Biochemist: The target is the ATP-dependent Clp protease adaptor protein from Planctomycetota.

Target sequence: MPSIGVSVTPELETDTETRLAPLFHVVLVDDQEHTYEYVVEMVSKVFRKSSEVSFRHAVEVDGTGRTILQTCALEVAELKRDQVKSYGGDWRLGSVTSMHAELERAE

Starting minibinder: ARLALEEFIKIFKKNGNGGSKDTLKVFRKLFAEFLKRLFKTLGDDIDEEEFEKFYEIFLEAIKKVLENQ

Here is the predicted structure of the unmutated complex.
């Protein structure tokens, strides 16, 4: 229950508060060009998640249109988004494009 | 992802009673075939405990989709 910067002057408290960089969600966006097999494999490899967790993501993106794969600092989130967008197509469907990922600032 | 939830939901709607024993047996059998293909791609085998975990995940998602329609 520590109060960050409470014991310090407003400037130091402000500096402490502003030093907490905003976090970003890496959001996978659904499409009809990739199989469950593709999604589970890609999520497992790019985000280093178990088969079970990756399957939960695949089911969620299928059911809702999107899933949050990771929440992290902007620079890492950009790297992960780019890894998703460069993973490759799905040979099972003849797709040559990667899935789409977007960044969304965490609230 | 390729429409697994939507296709499985059609099984319930086509039969008119998604809770019947026969419908549930067909549903579970089709899911088992789907999951076998998934694990083959991953290079893994699936045991009964993992099957039930994935099945529960999938059923929960179907419930959510049906509740939000």

Structural biologist: All structures and binding effects here are computed rather than measured.

Biochemist: What is the expected effect of changing the binder's isoleucine 57 to leucine?

Structural biologist: It is expected to diminish binding greatly. Ile57, in the third helix, rests against the target's Phe55 and Arg56. Leucine keeps both and reaches Val59, while the binder's Leu35 and Asp44 also gain contacts. None of that explains the drop, though leucine's different branching may fit less well.

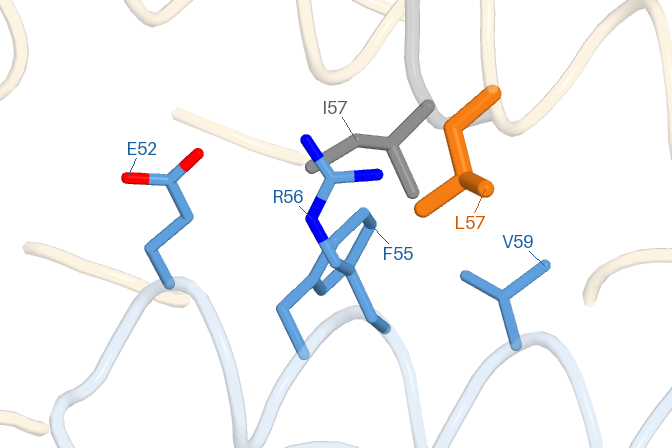
Isoleucine 57 to leucine near the target's Phe55, Arg56 and Val59, with the old side chain gray, the new one orange and target residues blue. In every panel, a dashed line is a polar contact in that particular model; the text goes by what most predictions agree on, which may be fewer bonds.

Biochemist: Should I prioritize glutamate 50 to isoleucine?

Structural biologist: Yes, predicted binding rises, and this variant becomes the parent. Neither residue makes steady contact with the target from this spot in the third helix, but the binder's Arg37 gains a salt bridge to the target's Glu37. The benefit is probably indirect, perhaps from removing a negative charge opposite an acidic surface.

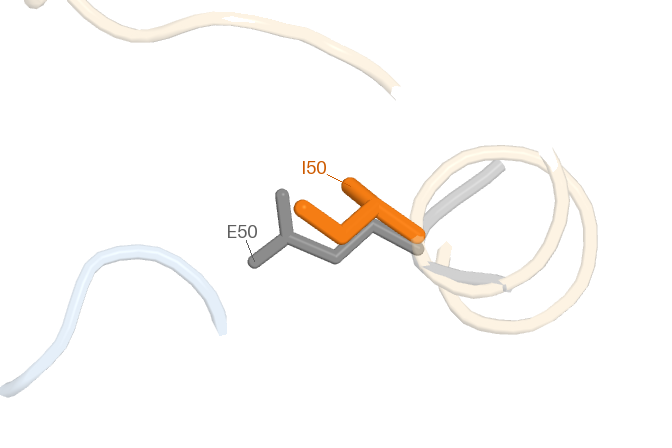
Glutamate 50 to isoleucine, with no target residue close enough to draw.

Biochemist: On this new parent, is the effect of isoleucine 57 to leucine positive, negative or null?

Structural biologist: Strongly negative again, by prediction. Leucine still meets the target's Phe55 and Arg56, but the binder's Lys53 no longer lies against Glu52, and its Phe58 leaves Phe55. The altered shape may unsettle neighbors along the helix.

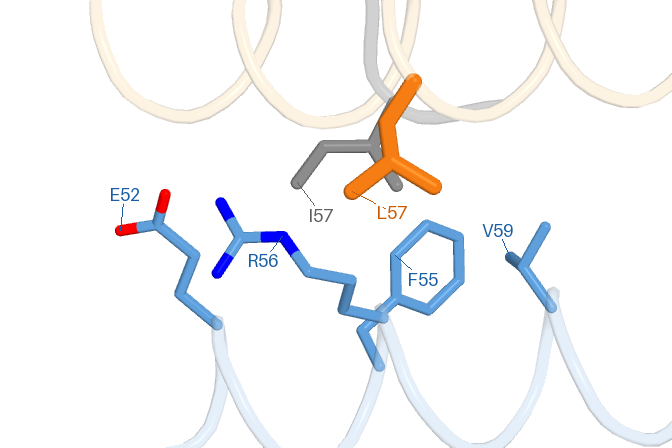
Isoleucine 57 to leucine beside the target's Glu52, Phe55, Arg56 and Val59.

Biochemist: What should lysine 53 to tyrosine do?

Structural biologist: It should weaken binding sharply in the model. Lys53 forms a salt bridge with the target's Glu52. Tyrosine still touches Glu52 and hydrogen-bonds to Arg56, but cannot pair charges. The binder's Phe54 also loses Ser51, and Phe58 loses Phe55, so the new bond seems poor compensation.

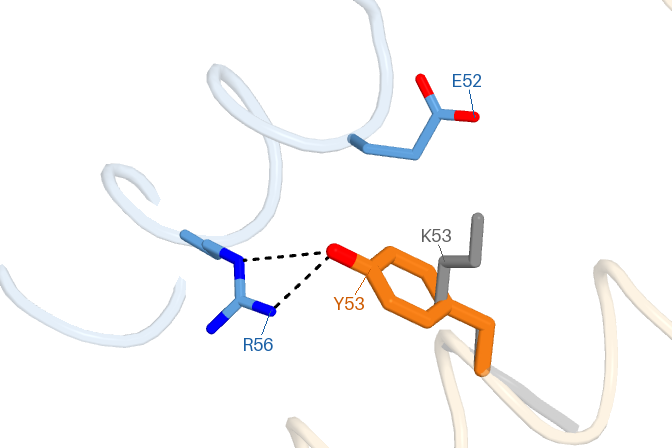
Lysine 53 to tyrosine with the target's Glu52 and Arg56.

Biochemist: Is arginine 2 to aspartate worth prioritizing?

Structural biologist: No, predicted binding falls. This residue, in the binder's N-terminal loop, makes a backbone-to-backbone hydrogen bond with the target's His34. Aspartate preserves it and adds contact with Thr35. The likely cost is placing a negative charge near the target's Asp30, Asp31 and Asp62.

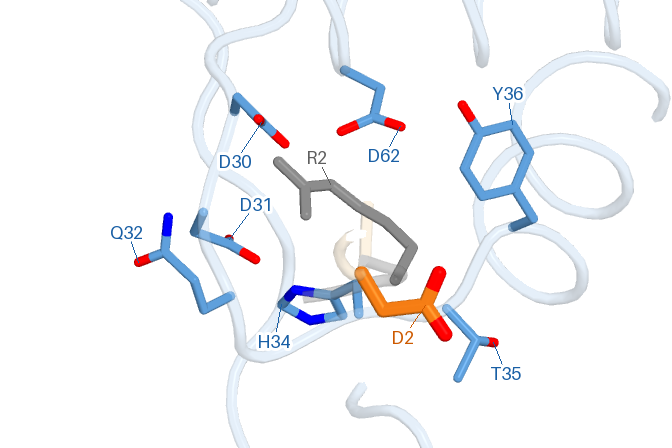
Arginine 2 to aspartate among the target's Asp30, Asp31, His34, Thr35 and Asp62.

Biochemist: Which way does phenylalanine 54 to lysine move affinity?

Structural biologist: Far downward, according to the prediction. Phe54 spreads its ring from the third helix across the target's Ser51, Glu52 and Phe55. With lysine, the complex cannot be placed reliably, so I can't describe new contacts. Presumably a flexible, charged chain cannot replace that broad nonpolar face.

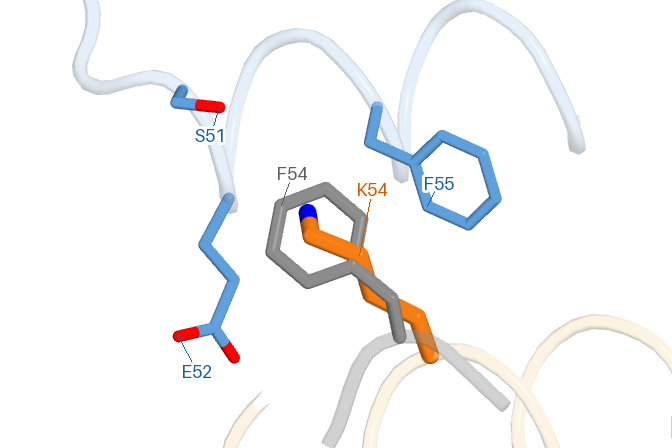
Phenylalanine 54 to lysine with the target's Ser51, Glu52 and Phe55.

Biochemist: What do you expect from leucine 5 to lysine?

Structural biologist: Much weaker predicted binding. Leu5, in the first helix, leans on the target's Asp62 and bonds to it through its own backbone. Lysine stays against Asp62, forming a salt bridge and a hydrogen bond to the aspartate's backbone. The binder's Thr41 gains the target's Glu41, but Ala4 loses Tyr36. The charge pair may not repay the lost nonpolar packing.

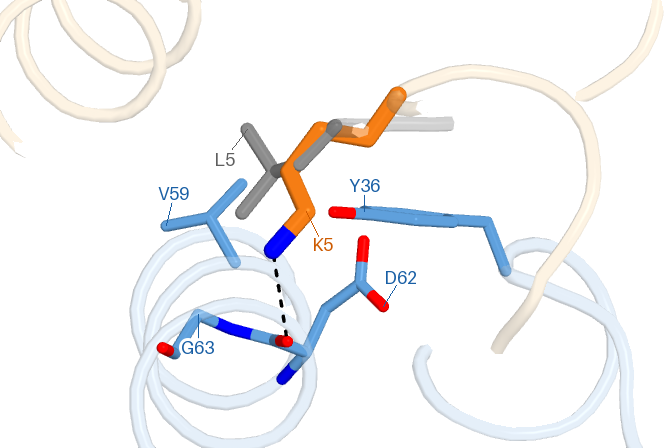
Leucine 5 to lysine near the target's Tyr36, Val59, Asp62 and Gly63.

Biochemist: Should arginine 2 to asparagine be a priority?

Structural biologist: There is no particular reason, as predicted binding is about unchanged and the parent stays. The backbone bond to the target's His34 persists. Asparagine is close to aspartate in size but neutral, which suggests that avoiding negative charge here matters more than keeping arginine.

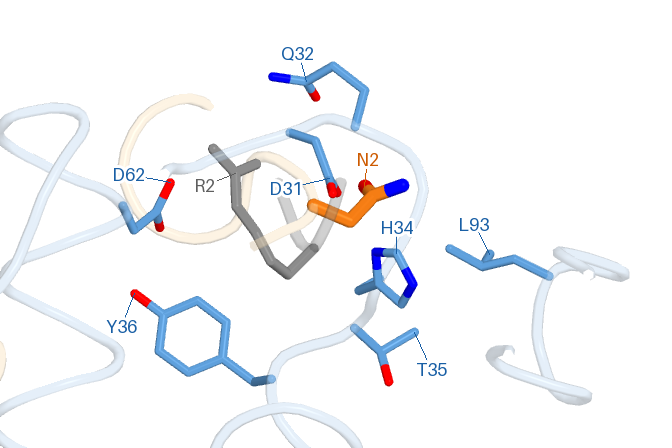
Arginine 2 to asparagine near the target's Asp31, Gln32, His34 and Leu93.

Biochemist: Is phenylalanine 54 to aspartate positive, negative or null?

Structural biologist: Heavily negative in the model. Aspartate still touches the target's Phe55, but puts a like charge beside Glu52. The binder's Lys53 loses its salt bridge there and Phe34 leaves Phe55, although Leu35, Leu38 and Phe39 find new contacts. With either charge faring so poorly, the site appears to need nonpolar bulk.

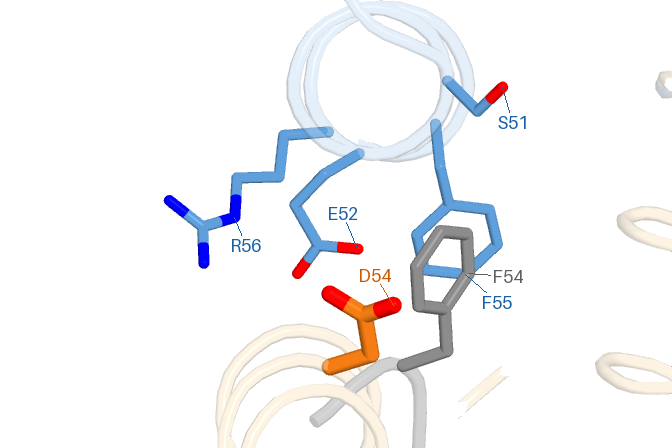
Phenylalanine 54 to aspartate beside the target's Ser51, Glu52, Phe55 and Arg56.

Biochemist: How is arginine 37 to glutamine expected to affect binding?

Structural biologist: It is expected to diminish it. From the second helix, the binder's Arg37 forms a salt bridge with the target's Glu37. Glutamine, shorter and uncharged, only grazes that residue, so the missing charge pair is the likely cause.

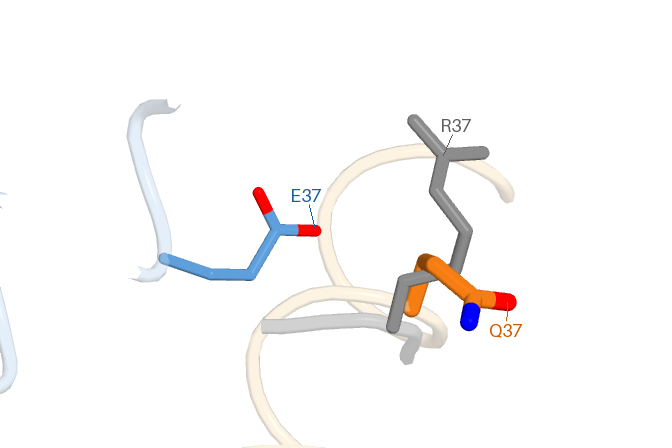
Arginine 37 to glutamine opposite the target's Glu37.

Biochemist: Would you prioritize leucine 38 to histidine?

Structural biologist: No, predicted binding falls steeply. Leu38, also in the second helix, nestles against the target's Glu37, Val40 and Phe55, whereas histidine merely brushes Thr35 and Glu37. The binder shifts: Leu5 and Phe39 gain contacts, but Arg37 loses its salt bridge, and Phe34 and Phe54 each lose a partner. A polar ring seems ill suited to this largely hydrophobic patch.

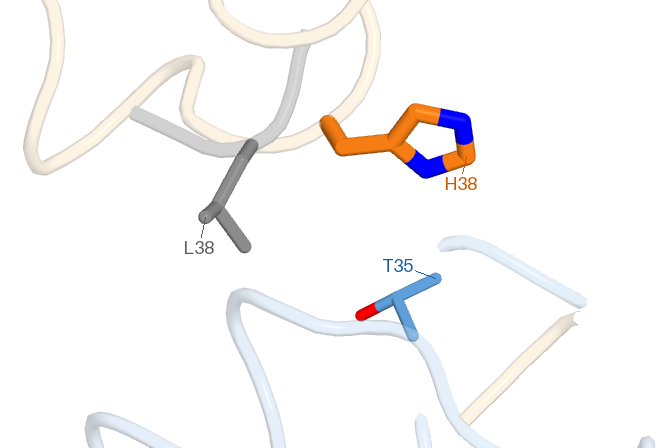
Leucine 38 to histidine near the target's Thr35, with the old binder laid onto the new pose.

Biochemist: What is the direction for alanine 61 to leucine?

Structural biologist: Negative, and the computed loss is large. Ala61, in the third helix, sits against the target's Val59. So does leucine, and the binder's Arg2 gains Gln32. The contacts don't account for the result, though there may be room for only a small side chain.

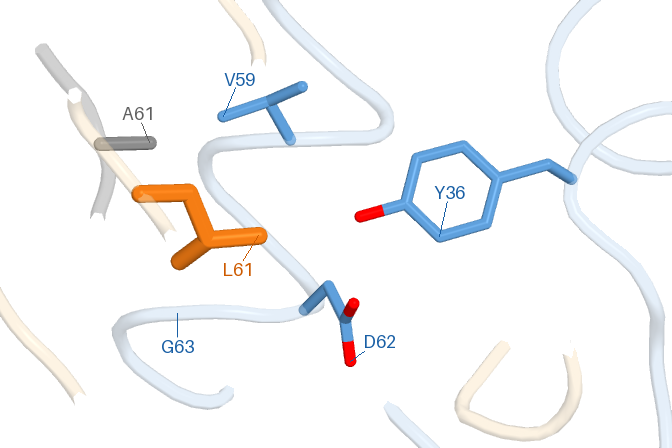
Alanine 61 to leucine near the target's Tyr36, Val59, Asp62 and Gly63.

Biochemist: What effect should arginine 37 to leucine have?

Structural biologist: Binding is predicted to weaken. The salt bridge disappears, and leucine hardly reaches the target's Glu37. A nonpolar side chain apparently substitutes no better than a neutral polar one.

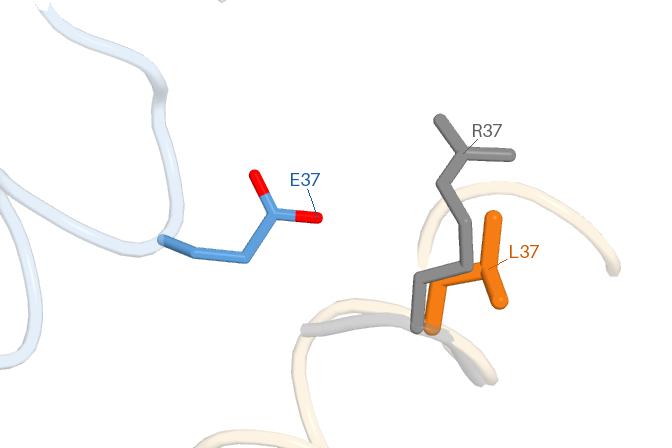
Arginine 37 to leucine opposite the target's Glu37.

Biochemist: Does arginine 37 to glutamate deserve priority?

Structural biologist: No, modelled binding falls. Glutamate makes only glancing contact with the target's Glu37, though the binder's Thr41 gains a hydrogen bond to Arg92. Since glutamine and leucine also fall behind, losing the salt bridge is a simpler explanation than repulsion.

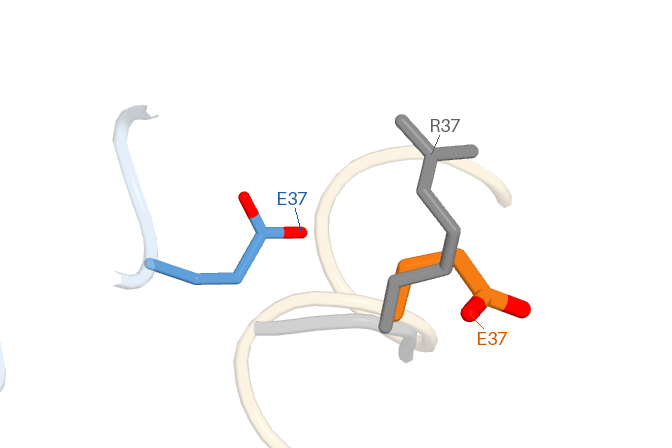
Arginine 37 to glutamate opposite the target's Glu37.

Biochemist: Is isoleucine 57 to valine positive, negative or null for affinity?

Structural biologist: Negative by prediction, though less so than leucine. Valine keeps the target's Phe55 and Arg56 and adds Val59, but the binder's Arg37 and Lys53 both lose their salt bridges. Valine shares isoleucine's branching near the backbone and is one carbon smaller, so both shape and size may count.

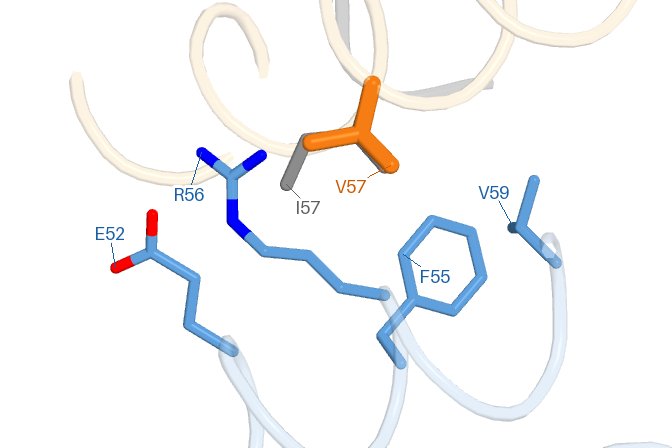
Isoleucine 57 to valine beside the target's Glu52, Phe55, Arg56 and Val59.

Biochemist: What is the expected effect of leucine 38 to isoleucine?

Structural biologist: It is expected to enhance binding, and this variant becomes the parent. Isoleucine retains the target's Glu37, Val40 and Phe55 and adds Tyr36. The binder's Arg37 now also rests against Glu37, and its Thr41 against the target's Glu41. Unlike histidine, it keeps the site nonpolar, and its branching seems to fit better.

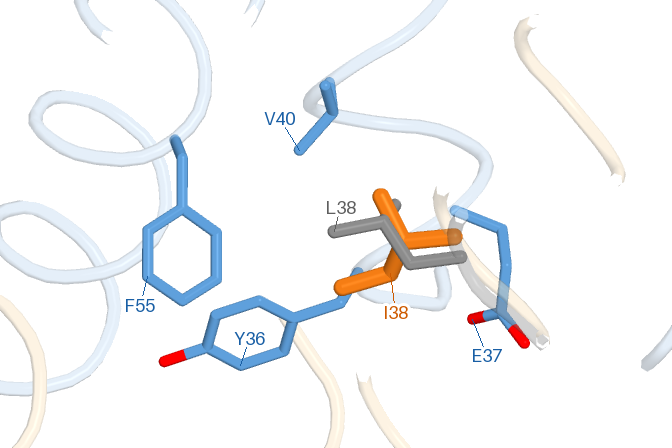
Leucine 38 to isoleucine among the target's Tyr36, Glu37, Val40 and Phe55.

Biochemist: Which design comes out best overall?

Structural biologist: That variant, carrying glutamate 50 to isoleucine and leucine 38 to isoleucine. It is predicted to bind better than the starting design, with a confidently modelled interface.

Final sequence: ARLALEEFIKIFKKNGNGGSKDTLKVFRKLFAEFLKRIFKTLGDDIDEEIFEKFYEIFLEAIKKVLENQ

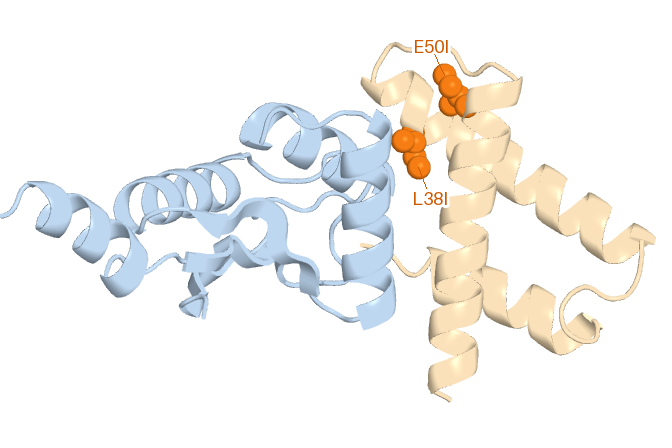
The final complex, with the target pale blue, the binder pale orange and the side chains that differ from the start as orange spheres.

Biochemist: What does this target want from a binder?

Structural biologist: The predictions favor nonpolar cover over the target's Tyr36, Val40 and Phe55, supplied by the binder's Phe31, Phe34, Ile38, Leu42, Phe54, Ile57 and Phe58. Shape matters, with isoleucine preferred to leucine at both 38 and 57. Around that core, they favor the binder's Arg37 and Lys53 pairing with the target's Glu37 and Glu52, and isoleucine over glutamate at 50. The N-terminal loop holds the target's Asp30, Asp31 and His34 through its backbone, and position 2 accepts arginine or asparagine.

They disfavor aspartate at binder position 2, lysine for Leu5, histidine at 38, either charge at 54 and leucine's bulk at 61. An added contact, even a salt bridge, does not by itself mean stronger predicted binding.